# Editing a minibinder against a YcfA family protein

The target is a YcfA family protein from Caldicellulosiruptor acetigenus.

Target sequence: MSHIEKLLKNLEENPKHVSFTDLDKILKYFGFERREPKGGSSHVTYSHPLLTEILTIPKGSKHVKPIYAKKALKLINELKNNFGSDKNGL

Starting binder: MSKEEVEEALMALMEYQDAYFKAVLELIKNLPEEDKKAVKNVYMDAGIQAIDKIMDELDEELDEEEEEEEEEQ

The predicted pose of the binder on its target:
Amino acid sequence: MSHIEKLLKNLEENPKHVSFTDLDKILKYFGFERREPKGGSSHVTYSHPLLTEILTIPKGSKHVKPIYAKKALKLINELKNNFGSDKNGL
Amino acid sequence: MSKEEVEEALMALMEYQDAYFKAVLELIKNLPEEDKKAVKNVYMDAGIQAIDKIMDELDEELDEEEEEEEEEQ
């Protein structure tokens, strides 16, 4: 029961109550790369070398809106289903 | 706009962004990884800035909707 596993469980069960900081920790754990556009933007972008989708999240909100939290979870689950489950099979 | 319409607009913007990103990835698939990363960074800088104001306006609309719900007892 790691800190990250606890944060991920909260993301799955309570997407309305996920802070940006907590989501950032989860995404970094799963290998997402965070990028802030050079021209200044109210959003940050996460990408993953194994995924063809990106996640764009607004900065400045106290909590991450559920629409963004749910997409983050979708992408994390795609990684686990396609790439992370190999540990269980190997 | 209702909360649902705002959420649908945000979802549509994110889906458009993903579709464009996928097309870019296909165009660069045979480049070295360093070059692919450079193109991805340009996309994330320029592509996000192109829709940034629209996303901000939609996000502000959602924040107002959430605050209104919380003020109701």

Every structure and binding outcome here comes from computation, not from experiment.

## Candidate 1: Asp59Gly + Leu62Ala

What happens when two side chains on the binder's second helix are cut back?

Result: The candidate is predicted to bind far worse, and the starting design remains the reference. Asp59 hydrogen-bonds to the target's His43 and Tyr68, and Leu62 rests against its Lys65. After the edits, the binder cannot be placed reliably. Lost side-chain contacts and glycine's tendency to loosen a helix are both plausible causes.

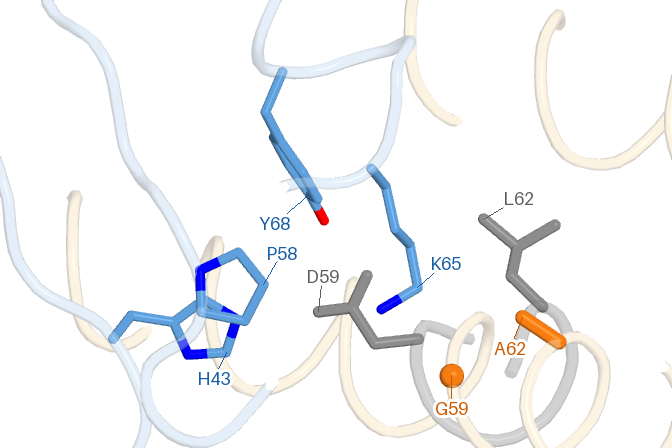
Asp59Gly + Leu62Ala laid onto the earlier pose near the target's His43, Lys65 and Tyr68, with old side chains gray, new ones orange and target residues blue. Here and below, any dashes link polar atoms that lie close in one sampled model; the description keeps to bonds found in a majority of the models.

## Candidate 2: Met11Leu + Glu65Ala

How does the binder respond to leucine in its first helix and alanine in its second?

Result: The modelled interface improves, and both edits enter the reference. Leu11 lies against the target's Ile67, as methionine did, while binder position 65 has no lasting contact before or after. The binder's Glu7 now also reaches Ile67, and its Asp45 bonds to the backbone of target Lys38. Leucine may suit the nonpolar Ile67 and alanine may steady the helix, but their contributions cannot be separated.

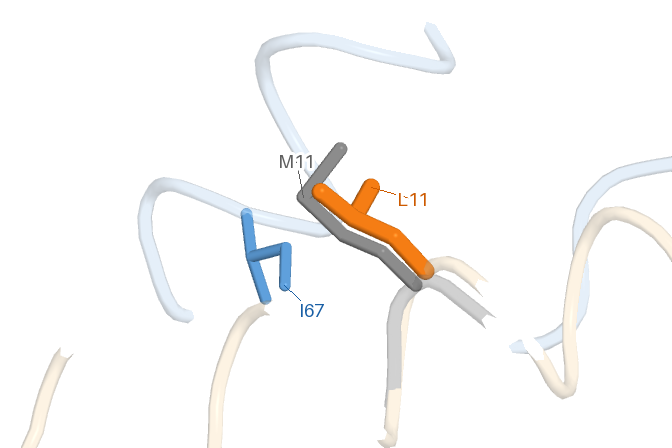
Met11Leu beside the target's Ile67.

## Candidate 3: Glu8Gln

Does removing a negative charge from the first helix matter?

Result: Predicted binding is essentially unchanged, so the reference stays. Neither side chain makes steady contact with the target, which probably explains the indifference. A salt bridge between binder Lys40 and target Glu33 disappears at no evident cost.

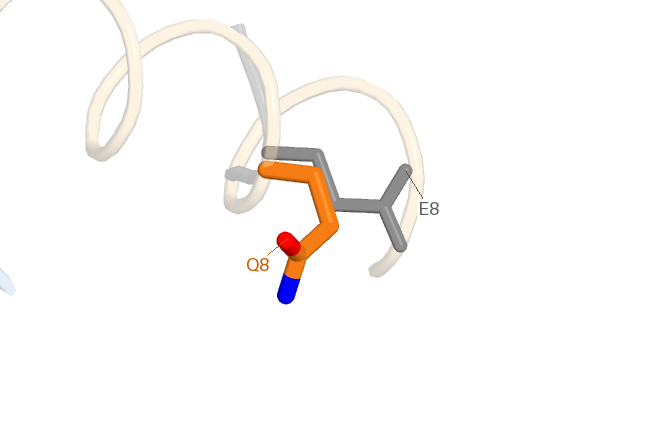
Glu8Gln, with no target residue close enough to be drawn.

## Candidate 4: Asp52Met

What if a short acid in the second helix becomes long and nonpolar?

Result: This candidate is predicted to bind worse and is set aside. Asp52 hydrogen-bonds to the target's Ser41, Ser42 and His43, including the Ser42 backbone. Methionine touches Pro37, Ser41 and His43 but keeps none of those bonds. This polar loop and adjoining strand appear to need a hydrogen-bond acceptor more than extra packing.

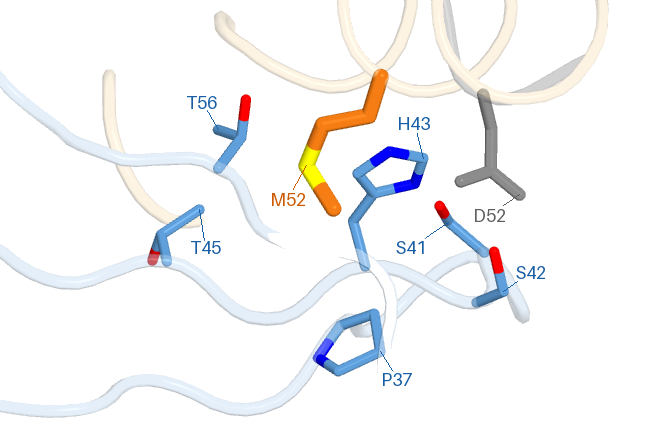
Asp52Met among the target's Pro37, Ser41, Ser42 and His43.

## Candidate 5: Lys40Glu + Leu62Met

What comes of a charge reversal and a nonpolar swap, both in the second helix?

Result: The modelled interface holds about level, and neither edit is kept. Binder position 40 trades a salt bridge with target Glu33 for one with Arg35, while the binder's Asp45 loses its own bridge to that arginine. Met62 meets target Lys65 much as leucine did. The charge pairs seem to be rearranged without net benefit.

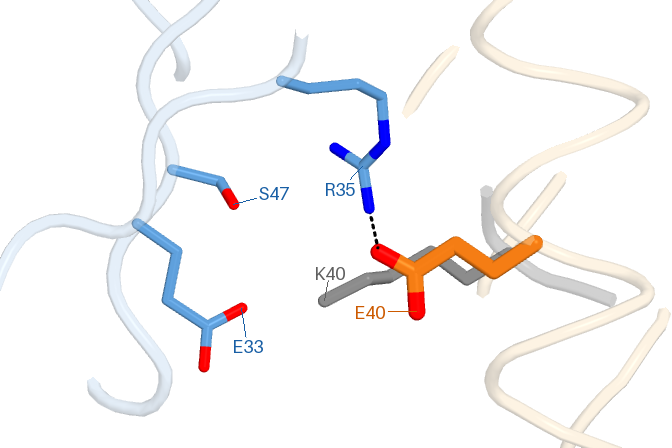
Lys40Glu near the target's Glu33, Arg35 and Ser47.

## Candidate 6: Gln49Arg + Asp52Leu

How do arginine and leucine fare a helical turn apart?

Result: The modelled interface deteriorates, leaving the reference in place. Gln49 touches the target's Pro37 and Gly39 and bonds to the Gly40 backbone, whereas arginine shifts to the Lys38 backbone. Leu52 sits against target Pro37, His43 and Thr56 without aspartate's hydrogen bonds. That loss echoes Asp52Met, though arginine may share the blame.

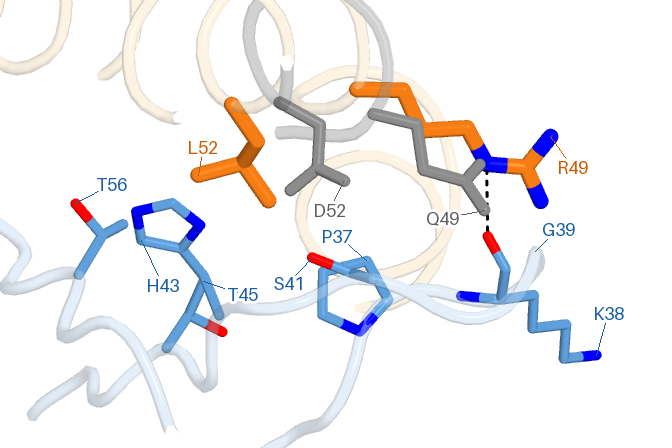
Gln49Arg + Asp52Leu near the target's Pro37, Lys38, Ser41 and His43.

## Candidate 7: Met44Tyr

What does an aromatic ring do at position 44 of the second helix?

Result: Tyrosine is predicted to bind worse and is dropped. Met44 touches the target's Ile54; Tyr44 instead lies against Arg35 and Ser47 and hydrogen-bonds to the serine. Meanwhile, binder Asp45 loses contact with target Pro37, and binder Phe21 with Glu53. The ring may disturb how the helices sit, outweighing its new bond.

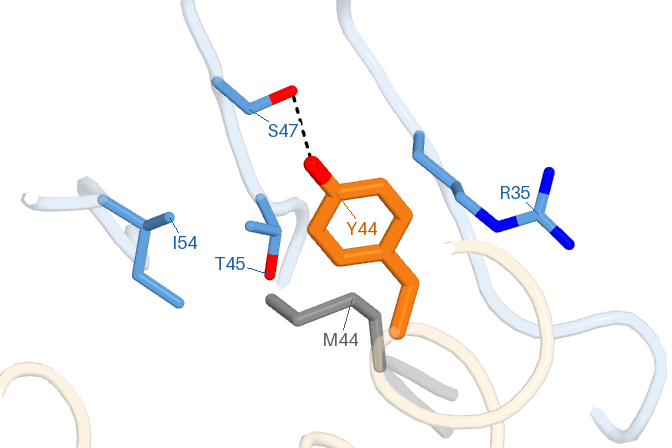
Met44Tyr among the target's Arg35, Thr45, Ser47 and Ile54.

## Candidate 8: Phe21His + Asp59Glu

What follows from a more polar ring in the first helix and a longer acid in the second?

Result: The pair is predicted to bind better and is carried forward. His21 keeps phenylalanine's contacts with the target's Thr52 and Ile54, gives up Glu53, and adds a hydrogen bond to the Thr52 backbone. In the outgoing reference, Asp59 reaches only target Tyr68. Glu59 bonds to both His43 and Tyr68, touches Pro58 and Lys65, and bonds to Lys65 through its own backbone. Histidine's polar ring and glutamate's reach could each help.

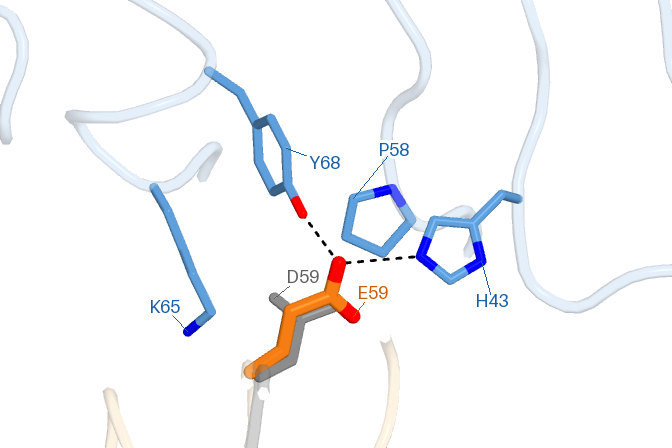
Asp59Glu among the target's His43, Pro58, Lys65 and Tyr68.

## Candidate 9: Ile48Thr

What is the effect of a smaller, hydroxyl-bearing side chain midway along the second helix?

Result: With threonine the modelled interface improves, making this the reference. Ile48 rests on the target's Pro37 and Thr45. Thr48 keeps the proline contact and hydrogen-bonds to Thr45, while binder Met55 regains contact with target Thr56. The gain belongs to this edit, probably because threonine offers both a methyl group for packing and a partner for the target's hydroxyl.

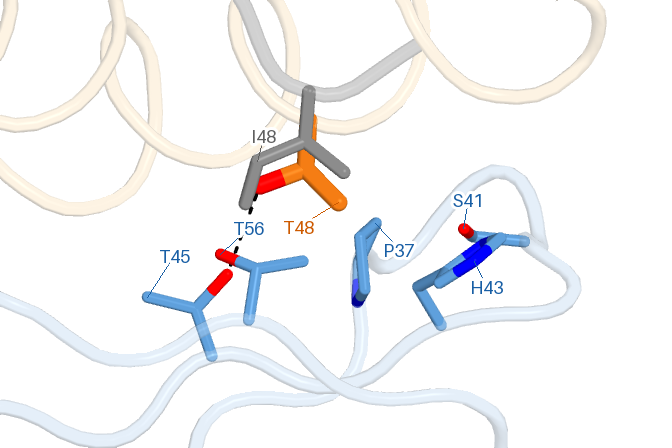
Ile48Thr near the target's Pro37, His43, Thr45 and Thr56.

## Candidate 10: Lys37Met + Gln49Tyr

What happens when methionine and tyrosine replace two polar residues of the second helix?

Result: Predicted binding is worse, so the reference stands. Binder position 37 has no lasting target contact in either form. Tyr49 keeps glutamine's contact with target Pro37, adds Gly39, and moves its hydrogen bond from the backbone of Gly40 to that of Gly39. These contacts do not clearly explain the decline.

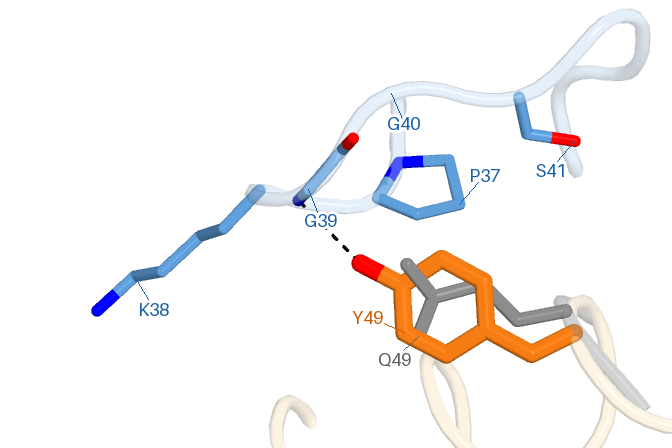
Gln49Tyr beside the target's loop from Pro37 to Ser41.

## Candidate 11: Glu7Arg + Asp52Gln

How does the binder take a charge reversal in the first helix together with an amide at position 52?

Result: The modelled interface deteriorates sharply, and both edits are discarded. Glu7 lies against the target's Ile67, which Arg7 only grazes. Gln52 still bonds to target Ser42 but loses the bonds to Ser41 and His43. Being polar may not be enough here, with aspartate's length or charge also counting, although Arg7 could account for much of the drop.

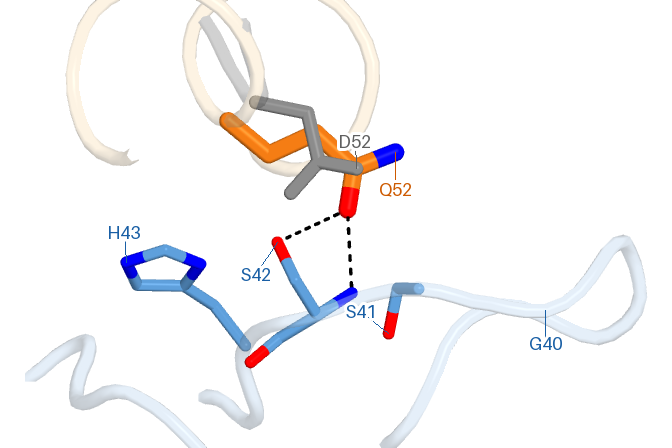
Asp52Gln beside the target's Gly40, Ser41, Ser42 and His43.

## Candidate 12: Met44Arg + Asp63Gln

What if the second helix gains an arginine and loses an acid?

Result: The candidate is predicted to bind worse, and the reference is retained. Met44 now only brushes the target's Ile54, whereas Arg44 lies against Arg35 and bonds to Thr45, Ser47 and the Glu33 backbone. However, binder Thr48 loses its bond to Thr45, and Gln63 reduces a salt bridge with target Lys65 to a hydrogen bond. As with tyrosine, a bulky residue at 44 may add contacts at its neighbours' expense.

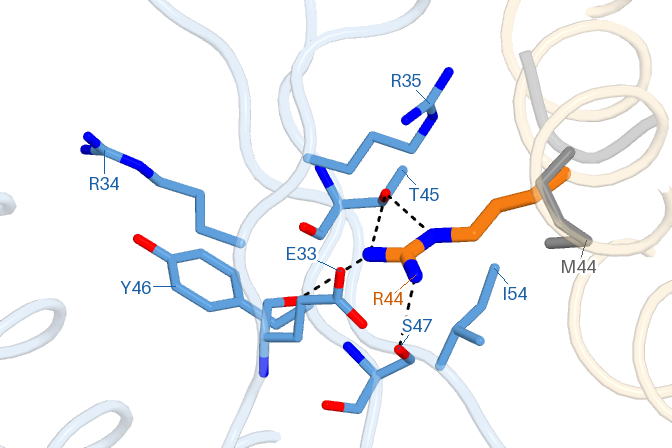
Met44Arg among the target's Glu33, Arg35, Thr45 and Ser47.

## Candidate 13: Gln49Leu + Asp63Asn

How do leucine at 49 and asparagine at 63 compare with the reference's second helix?

Result: The pair is predicted to bind about equally well and is not adopted. Leu49 keeps contact with target Pro37 but cannot bond to the Gly40 backbone. Asn63 replaces the salt bridge to target Lys65 with a hydrogen bond. Neither lost interaction seems essential, suggesting that the charge removed at 63 was not the main problem in the previous candidate.

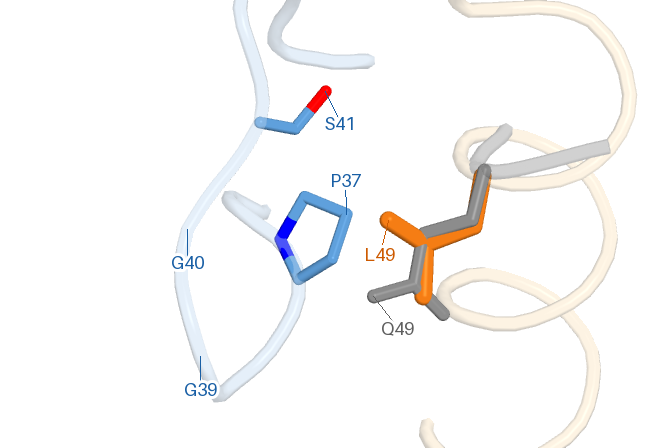
Gln49Leu near the target's Pro37, Gly39 and Gly40.

## Candidate 14: Leu11Ile + Met55Phe

What does reshaping a nonpolar side chain on each helix do?

Result: Predicted binding becomes far worse, and neither edit survives. Ile11 still meets the target's Ile67. Met55 spans target His43, Thr56 and Tyr68, but Phe55 loses the tyrosine, and binder His21 loses its bond to the Thr52 backbone. A rigid ring may fit less well than flexible methionine, or isoleucine's branching near the backbone may shift the first helix.

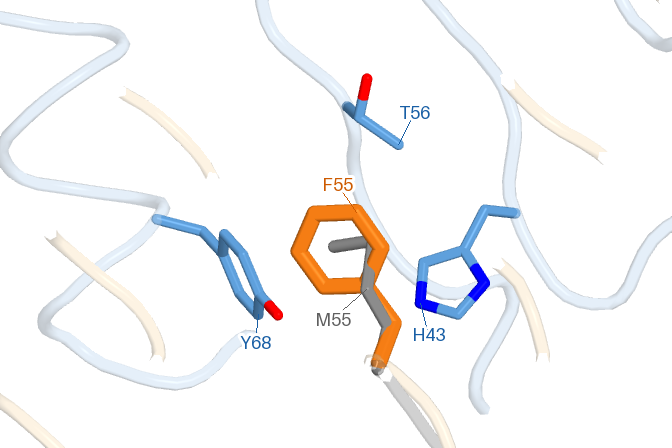
Met55Phe among the target's His43, Thr56 and Tyr68.

## Candidate 15: Val39Ile

Does one extra carbon early in the second helix make a difference?

Result: The modelled interface deteriorates, so valine stays. Neither residue contacts the target steadily. Elsewhere, binder Gln17 stops packing against target Thr56, while binder Lys40 gains bonds to Glu33 and Ser47. The contacts offer no clear explanation, though a change in the binder's internal packing is possible.

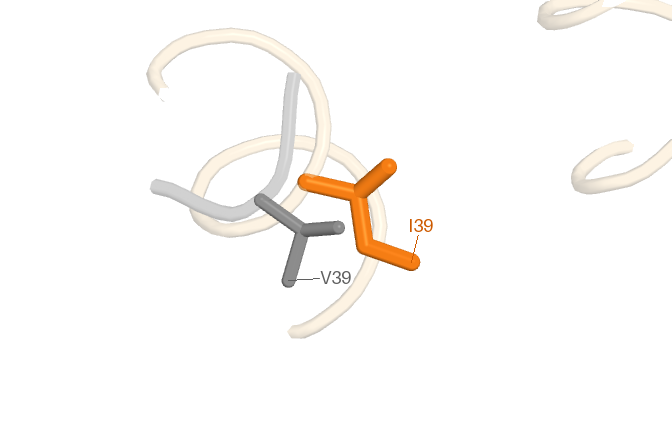
Val39Ile, with no target residue near enough to appear.

## Candidate 16: Met14Phe + His21Phe

What happens with two phenylalanines on the first helix, one restoring the starting residue?

Result: This candidate is predicted to bind far worse, and the reference is unchanged. Phe14 touches the target's Ile67, Tyr68 and Lys71, just as methionine does. Phe21 keeps target Thr52 and Ile54 but lacks histidine's bond to the Thr52 backbone. That missing bond may matter, as may a stiff ring at 14, and the pair does not distinguish them.

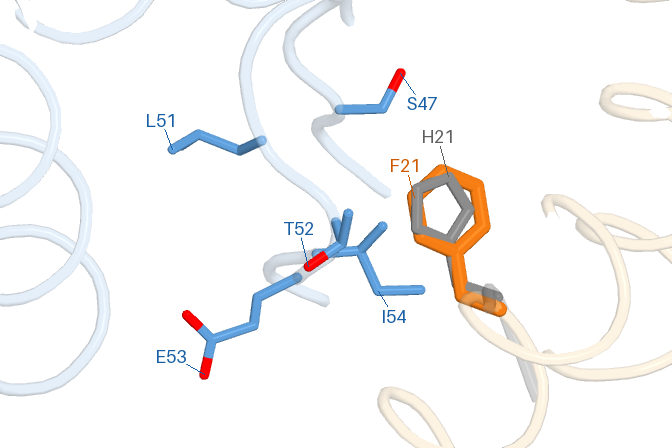
His21Phe near the target's Thr52, Glu53 and Ile54.

## What the target asks of a binder

The best design is candidate 9, which carries Met11Leu + Phe21His + Ile48Thr + Asp59Glu + Glu65Ala. It is predicted to bind far better than the start, with a confidently modelled interface.

Final binder: MSKEEVEEALLALMEYQDAYHKAVLELIKNLPEEDKKAVKNVYMDAGTQAIDKIMDELEEELDEAEEEEEEEQ

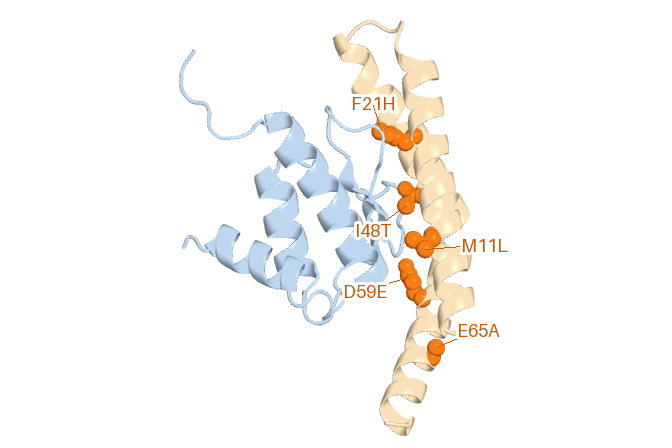
The final complex, with the target pale blue, the binder pale orange and side chains that differ from the start as orange spheres.

On the binder's first helix, the predictions favor nonaromatic, nonpolar side chains, Leu11 and Met14, against the target's Ile67. Polar residues follow, with Gln17 bonding to target Thr56, Asp18 pairing with Lys71, and His21 reaching the Thr52 backbone. Positions 17 and 18 were never varied, and 11, 14 and 21 changed only in pairs.

On the second helix, the clearest predicted preferences are a small hydroxyl-bearing residue at 48, facing target Thr45, and aspartate at 52, facing Ser41, Ser42 and His43. Binder Asp45 pairs with target Arg35, while flexible Met55 and the long acid Glu59 engage His43 and Tyr68. Binder positions 8, 40, 49, 62 and 63 tolerate at least some substitutions.

The predictions argue against replacing Asp52, putting tyrosine or arginine at 44, or enlarging Val39. On evidence from paired edits, they also disfavor stripping back 59 and 62, placing arginine at 7, and putting phenylalanine at 14 or 55. Overall, they favor well-placed hydrogen-bonding groups over added bulk.